Student: Which surface does this minibinder cover? The target is a PhoU domain-containing protein from Sphingomonadales, possibly just one domain of it, and the binder has 75 residues.

Target sequence: MTKRIDETSASLCAAVADEIRHARDLIEGLATQLVSDERFVTDYLDALQAFDLIIQHMDESADLLGRVADGHDIAGALARIRLNVMQHRLNNALAGE

Starting binder: MSWLEELAEDIREIREALEELLEDFEEYGLDVSAVEEALDDIIEQLEELAEDEDAVGEIIETRYERLVEPKRRLR

Folding the sequences together gives this model.
């Protein structure tokens, strides 16, 4: 049976997408605090690189949920993910259903 | 595993990757609770969506109000 998200779940997906965008803004704010404080910047340079990858992953997650909330079918919504590793993992999970 | 459960696991991995750093920030007096709560809420909501639970909407609205309170400037 092909899985299709219903109207109530679509509204919840949109709300979660907004929450993910808010969380990524908070994480970006922490990264800004790190680079603004000379006590931290030298000790956490590697963590700053990881923030970019985390933020990109969160943006893709929110965009995915937004597409699902807009009524895209699940396979089509997953196909537009730009992070290849993320797309493969989620496509494999969908195919295993 | 549904794709929603896999997405929740991705957010959980992000939470775990940040764990030591958030603890270090907290020791320096930075307020990291909003980030921790937001990530935990997202994971919970995605897992509930994967199980097709009708009550998730009320939970999301309540936690969304907490998340929109901005942190003060650090310095």
């Amino acid at each position: 049976m092909t899985k299709r998200i219903d109207e109530t779940s679509a509204s919840l997906c949109a709300a979660v997408a907004d929450e993910i965008r808010h969380a990524r803004d908070l994480i970006e704010g922490l990264a800004t605090q790190l680079v603004s404080d000379e006590r931290f910047v030298t000790d956490y340079l590697d963590a700053l690189q990881a923030f970019d990858l985390i933020i990109q992953h969160m943006d893709e997650s929110a965009d995915l949920l937004g597409r699902v909330a807009d009524g895209h079918d699940i396979a089509g919504a997953l196909a537009r993910i730009r992070l290849n590793v993320m797309q493969h993992r989620l496509n494999n999970a969908l195919a295993g259903e | 595993m549904s794709w929603l459960e896999e997405l929740a696991e991705d957010i959980r991995e992000i939470r775990e990757a940040l764990e030591e750093l958030l603890e270090d920030f907290e020791e320096y007096g930075l307020d990291v609770s909003a980030v921790e709560e937001a990530l935990d809420d997202i994971i919970e909501q995605l897992e509930e969506l994967a199980e097709d639970e009708d009550a998730v909407g009320e939970i999301i609205e309540t936690r969304y109000e907490r998340l929109v309170e901005p942190k003060r400037r650090l310095r």

Tutor: It covers a long, mostly hydrophobic face made of several target helices, with charged residues along the edges. The binder's first helix runs from Trp3 and Leu7, near the target's Leu65 and Leu90, to Leu18 and Leu21, against the target's Phe51. A loop passes the target's Phe40 and Tyr44, and the second helix returns along the target's Ile27, Ile20, Val16 and Leu12. All structures here are computed predictions, and each outcome comes from scoring their interface rather than from measurement. The starting design is the current lead until a candidate surpasses it.

Student: What does the swap I42H do?

Tutor: It underperforms badly in silico. The binder's Ile42, on the second helix, rests against the target's Glu19 and Ile20. With histidine there, the binder cannot be placed reliably, so there are no new contacts to read. A polar ring may be a poor fit for a site that holds a compact aliphatic side chain.

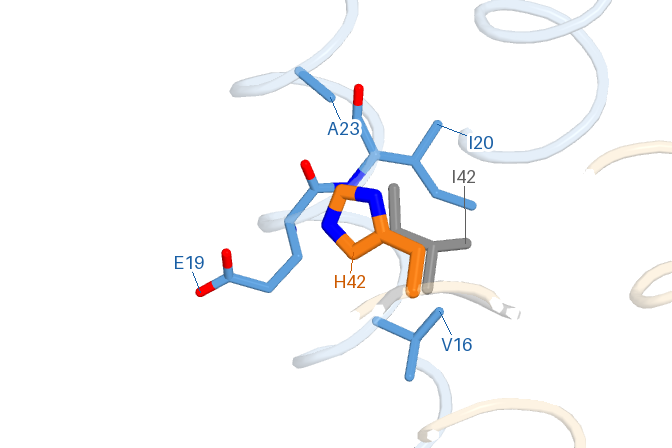
I42H, with the old side chain in gray, the new one in orange, and target residues Val16, Glu19, Ile20 and Ala23 in blue. These views use one predicted model apiece and draw its polar contacts as dashes; only those that persist from model to model count as bonds in the text.

Student: How about D41Y+L49H?

Tutor: That candidate is inferior by the score. Tyrosine removes the like-charge pairing of the binder's Asp41 with the target's Glu19 and leans on that glutamate. The binder's His49 keeps leucine's contact with the target's Leu12 and also reaches Ser9. However, the binder's Gln45 loses its hydrogen bond to Glu19. Either swap could be responsible.

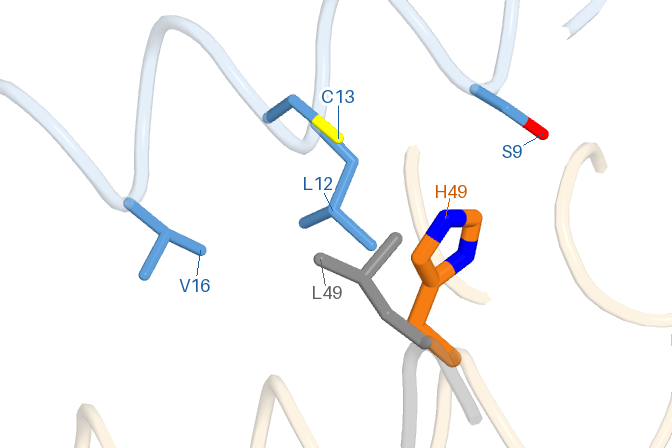
L49H beside the target's Ser9, Leu12, Cys13 and Val16.

Student: And L7S?

Tutor: It is expected to be a far weaker binder. In the current lead, Leu7 nestles among the target's Ser61, Leu65 and Leu90. With serine, no dependable arrangement of the complex emerges. Presumably a small, polar side chain cannot fill that largely nonpolar hollow.

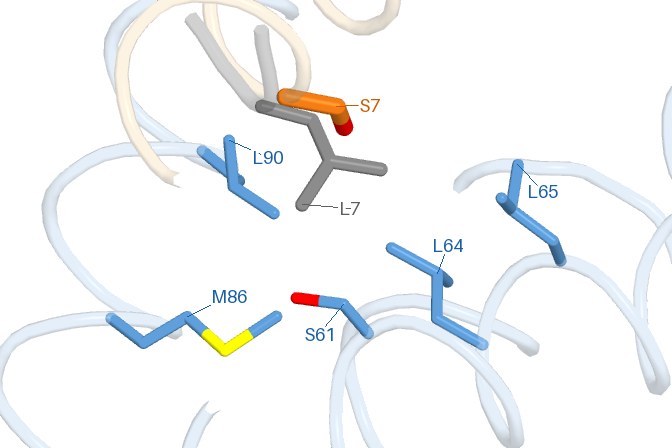
L7S among the target's Ser61, Leu65 and Leu90.

Student: What happens with R75Y?

Tutor: It is about level by the score. This is the binder's final residue, and neither arginine nor tyrosine holds a consistent contact with the target. The swap is not kept.

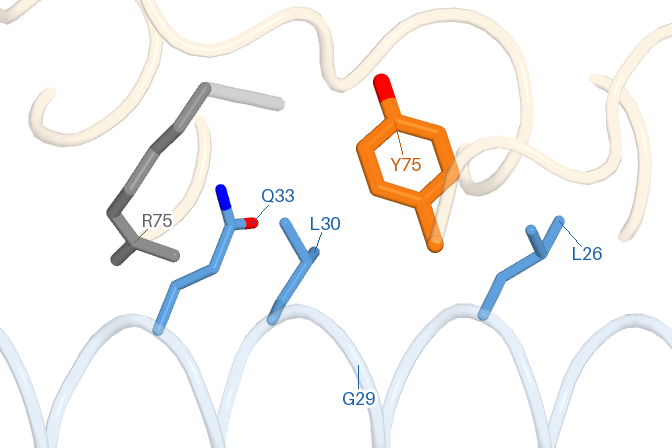
R75Y near the target's Leu26, Leu30 and Gln33, with the old binder overlaid on the new pose.

Student: How does V56L fare?

Tutor: It roughly matches the current lead in silico. The binder's Val56, on the second helix, only grazes the target's Leu12, and leucine just brushes Asp6 and Ser9 instead. Some packing appears elsewhere, including the binder's Leu39 on the target's Ile27, while the binder's Gln45 loses its hydrogen bond.

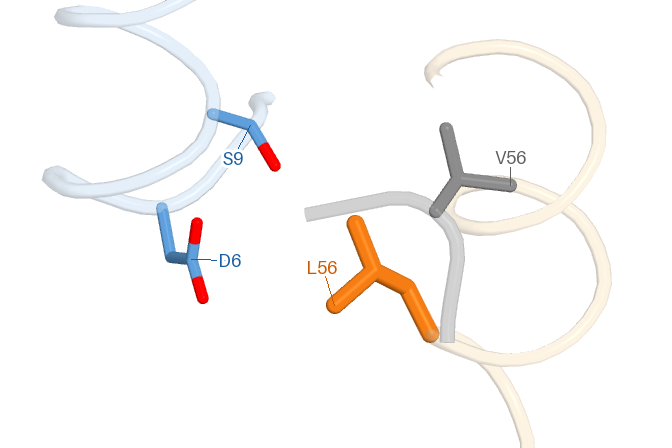
V56L by the target's Asp6 and Ser9, with the old binder superimposed.

Student: What about L4Q+Y64F?

Tutor: The pair underperforms in silico. The binder's Phe64, in a loop, finds the target's Ala15, where tyrosine had no lasting contact, but Gln4 gives up leucine's light touch on the target's Leu65. Its neighbors Trp3, Glu6 and Leu7 lose contacts with the target's Glu97, Arg89 and Leu90, respectively. Loosening that end of the first helix may outweigh the gains, though neither swap is isolated.

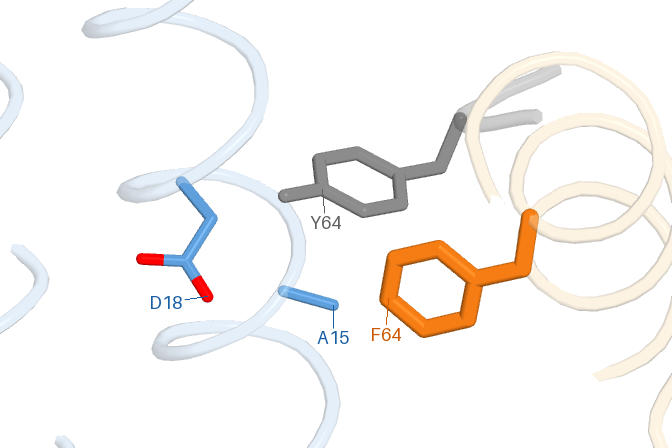
Y64F next to the target's Ala15 and Asp18.

Student: What comes of I42T?

Tutor: Predicted binding is about the same. Threonine keeps the contact with the target's Ile20 and drops the one with Glu19, while the binder's Gln45 moves its packing from the target's Val16 to Glu19. Like isoleucine, threonine is compact and branches at the beta carbon. Set beside histidine, this suggests that shape matters more here than polarity. Ile42 stays.

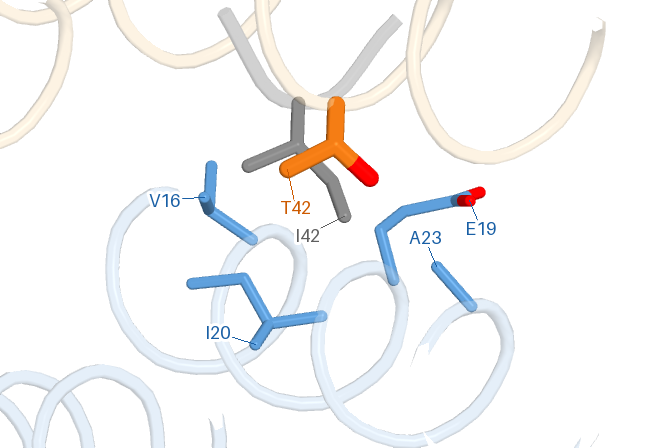
I42T facing the target's Val16, Glu19, Ile20 and Ala23.

Student: And the combination L7I+I42Y?

Tutor: By the score it is far inferior. No trustworthy pose is found, so nothing shows what replaces the binder's contacts around the target's Leu65 and Ile20. Isoleucine changes the branching at binder position 7 and tyrosine adds a large ring at 42, and this candidate alone cannot divide the blame.

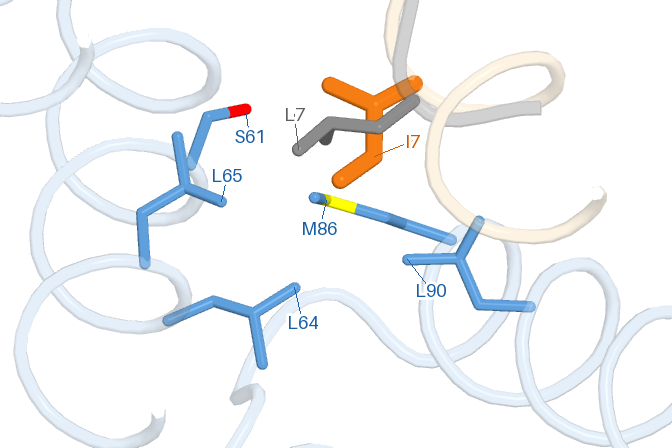
L7I with the target's Ser61, Leu65, Met86 and Leu90.

Student: How does I14F+D24Q compare?

Tutor: It ties, more or less, in silico. The binder's Phe14 lies on the target's Ile54 and His57, as isoleucine does, and Gln24 preserves aspartate's packing and hydrogen bond with the target's Tyr44. The binder shifts, bringing its Leu39 onto the target's Ile27 and Met58 and losing its Gln45 hydrogen bond. The pair seems tolerated because the same partners are served.

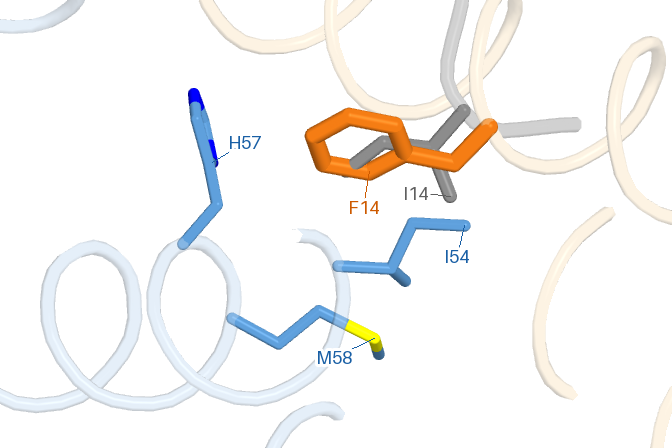
I14F against the target's Ile54, His57 and Met58.

Student: What does I42R+V56F give?

Tutor: A much weaker binder is expected. Its Arg42 leaves the target's Ile20 for a salt bridge with Glu19 and a hydrogen bond to His22, and its Phe56 settles on the target's Ser9 and Cys13. But the pose moves, and the binder's Gln45 and Leu46 come off the target's Val16. The new contacts apparently fail to repay the lost nonpolar packing, whichever swap drives the change.

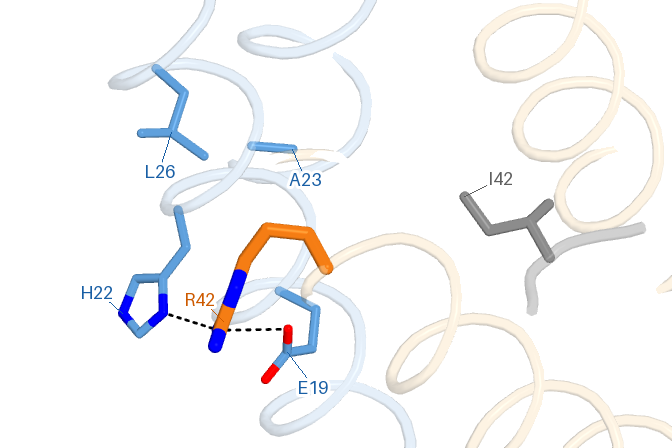
I42R near the target's Glu19, His22 and Ala23, with the old binder laid over the new pose.

Student: What about L49N?

Tutor: This one underperforms in silico. The binder's Asn49 still meets the target's Leu12, so the contacts alone don't explain the drop. A polar amide may simply be a poorer partner for that hydrophobic side chain.

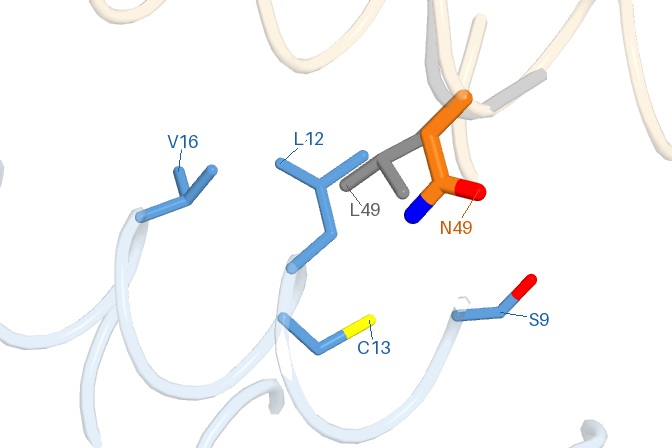
L49N alongside the target's Ser9, Leu12 and Val16.

Student: And I42M?

Tutor: It is inferior by the score. Methionine keeps the contacts with the target's Glu19 and Ile20 and extends to Met58. Farther away, despite some added packing, the binder's Asp10 and Asp24 lose hydrogen bonds to the target's His57 and Tyr44. The longer chain may disturb how the binder sits, consistent with a preference for compact, beta-branched residues here.

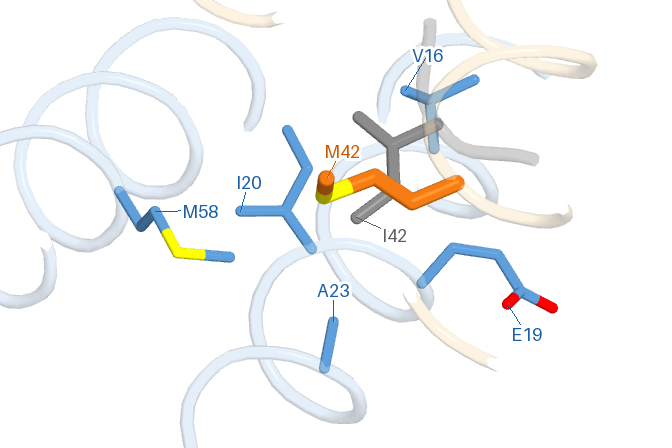
I42M with the target's Glu19, Ile20 and Met58.

Student: How does E6M+I60F do?

Tutor: It is expected to bind about as well as the current lead. The binder's Met6 forfeits glutamate's salt bridge with the target's Arg89, but still lies against Arg89 and Leu90 and adds Ala93. The binder's Phe60 loses isoleucine's contact with the target's Leu12. Gains and losses may cancel.

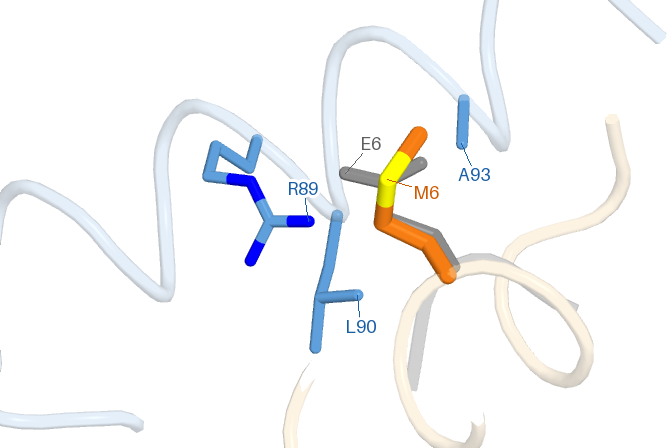
E6M beside the target's Arg89, Leu90 and Ala93.

Student: What does L7I do by itself?

Tutor: It is expected to be a weaker binder. Isoleucine retains the target's Leu90 but misses Ser61 and Leu65. The pose changes, and the binder's Trp3 and Gln45 lose their hydrogen bonds. Together with serine, this implies that the site needs leucine's shape and reach. The drop is smaller than for L7I+I42Y, suggesting that tyrosine adds harm in that pair.

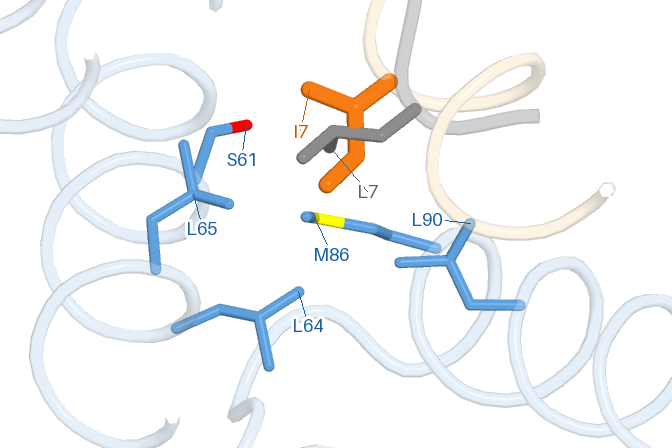
L7I amid the target's Ser61, Leu64, Leu65 and Leu90.

Student: And L18R+A38L?

Tutor: In silico it underperforms by a wide margin, with no reliable placement on the target. The binder's Leu18 normally lies among the target's Ile27, Phe51 and Ile54, an unwelcoming place for a charge. Its Ala38 faces the target's Ala23, where leucine may lack room. Either or both could account for the result.

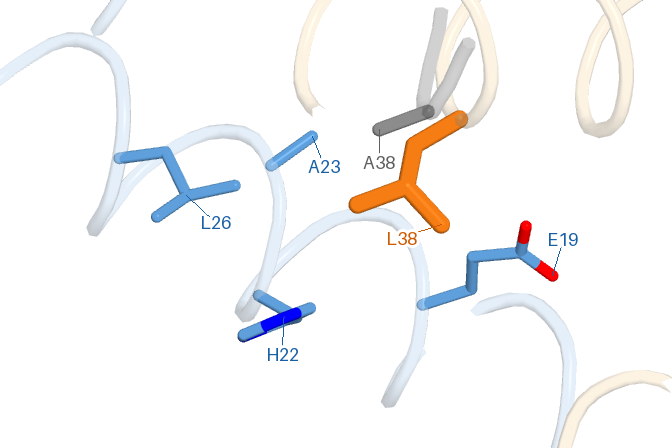
A38L opposite the target's Glu19, His22, Ala23 and Leu26.

Student: What about L22M?

Tutor: It outperforms the starting design in silico and becomes the current lead. The binder's Leu22, late in the first helix, only skims the target's Leu30, whereas methionine rests on Phe51. Nearby, the binder's Leu21 gains the target's Ala50, and its Phe25 gains Phe40 and Ala47. Some contacts with the target's Ile54 and Tyr44 disappear, including the hydrogen bond from the binder's Asp24. The flexible side chain probably fits this hydrophobic patch more closely.

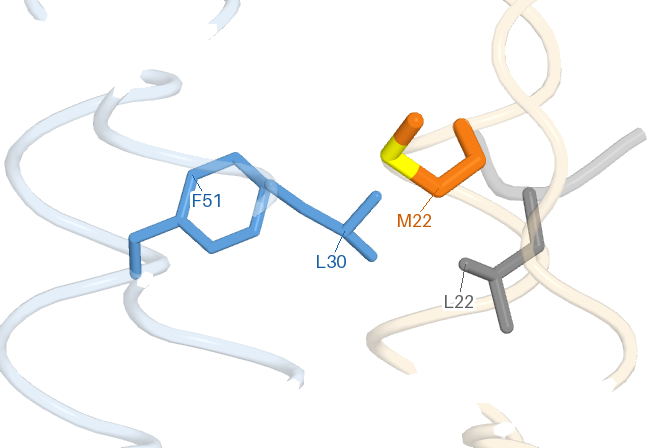
L22M by the target's Leu30 and Phe51.

Student: How does K71R fare on that background?

Tutor: There is no real difference by the score. Neither lysine nor arginine at this binder loop position steadily engages the target, so the current lead carries only L22M.

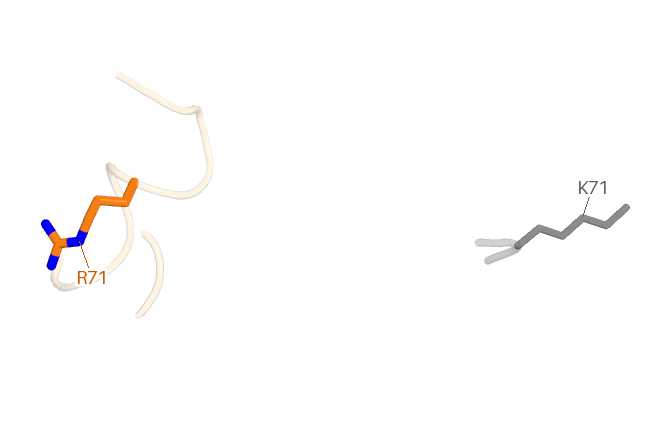
K71R with the old binder superimposed and no target residue near enough to draw.

Student: What happens with D10I+D31I?

Tutor: The candidate is superior by the score, and both swaps join L22M in the current lead. The binder's Asp10 has a hydrogen bond to the target's His57 and a salt bridge with Arg89; isoleucine exchanges these for packing against Arg89 and Leu90. The binder's Ile31 sits on the target's Leu30, which aspartate hardly reaches. Its Asp24 also regains the hydrogen bond to the target's Tyr44 and adds a backbone one with Arg39. Covering those leucines plausibly outweighs the lost polar contacts, but the credit belongs to the pair.

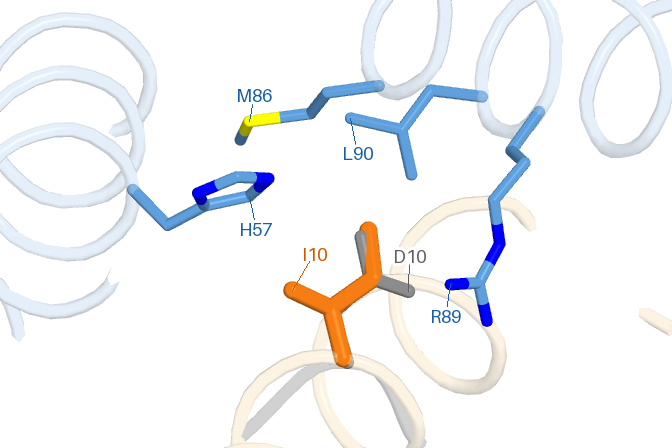
D10I among the target's His57, Met86, Arg89 and Leu90.

Student: And K71R on this current lead?

Tutor: It performs about equally in silico and is not kept. The binder's Trp3 picks up the target's Leu94, but arginine, like lysine, has no stable contact of its own.

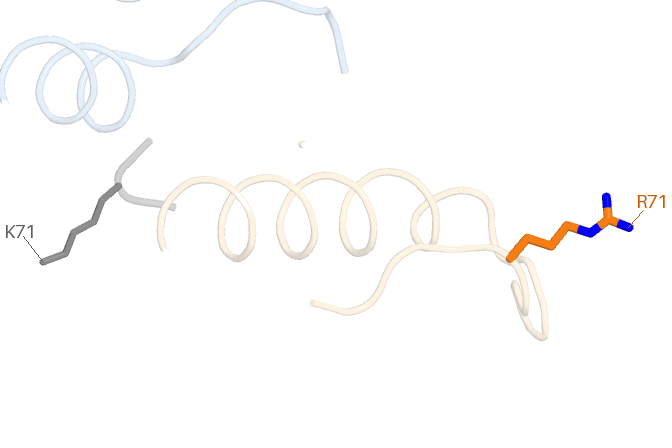
K71R with the old binder overlaid on the new pose and no target residue within drawing range.

Student: Which design is best overall?

Tutor: The one carrying D10I+L22M+D31I. It is expected to be a far stronger binder than the starting design, and its interface is predicted with confidence.

Its sequence is: MSWLEELAEIIREIREALEELMEDFEEYGLIVSAVEEALDDIIEQLEELAEDEDAVGEIIETRYERLVEPKRRLR

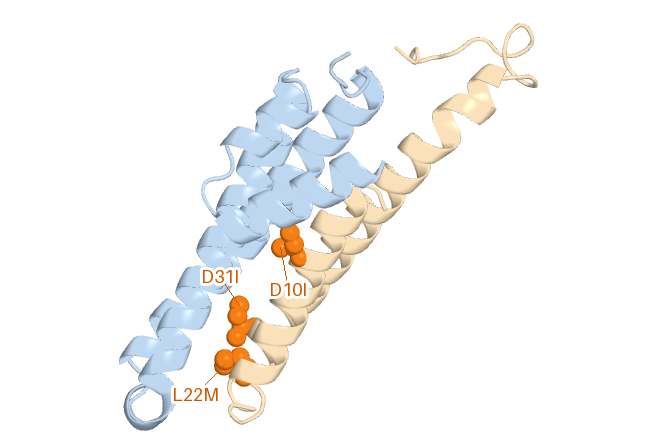
The whole final complex, with the target pale blue, the binder pale orange, and the side chains changed by D10I+L22M+D31I as orange spheres.

Student: So what does this target want from a binder?

Tutor: The predictions favor well-fitted hydrophobic side chains along the whole face. At one end, the binder's Trp3 covers the target's Leu64, Leu65, Val68 and Ile74, while its Leu7 and Ile10 meet the target's Leu90. Binder position 7 prefers leucine even to isoleucine. Farther along, the binder's Ile14 covers the target's Ile54 and Met58, and its Leu18, Leu21 and Met22 gather around the target's Phe51. Flexible methionine at binder position 22 helps on its own, and isoleucines at 10 and 31 help as a pair.

On the binder's second helix, they favor a compact, beta-branched residue at 42, isoleucine or threonine, against the target's Ile20, and leucine at 49 against the target's Leu12. Polar contacts line the edges: the binder's Glu6 and Glu13 pair with the target's Arg89, its Asp24 with the target's Tyr44, and its Gln45 with the target's Glu19.

The predictions argue against polar replacements at binder positions 7 and 49, and against long or ring-bearing side chains at 42. They also disfavor a charge at 18 combined with extra bulk at 38. Swaps at 71 and 75, away from steady contact, offer little, and a new salt bridge is no assurance of improvement when hydrophobic packing is lost with it.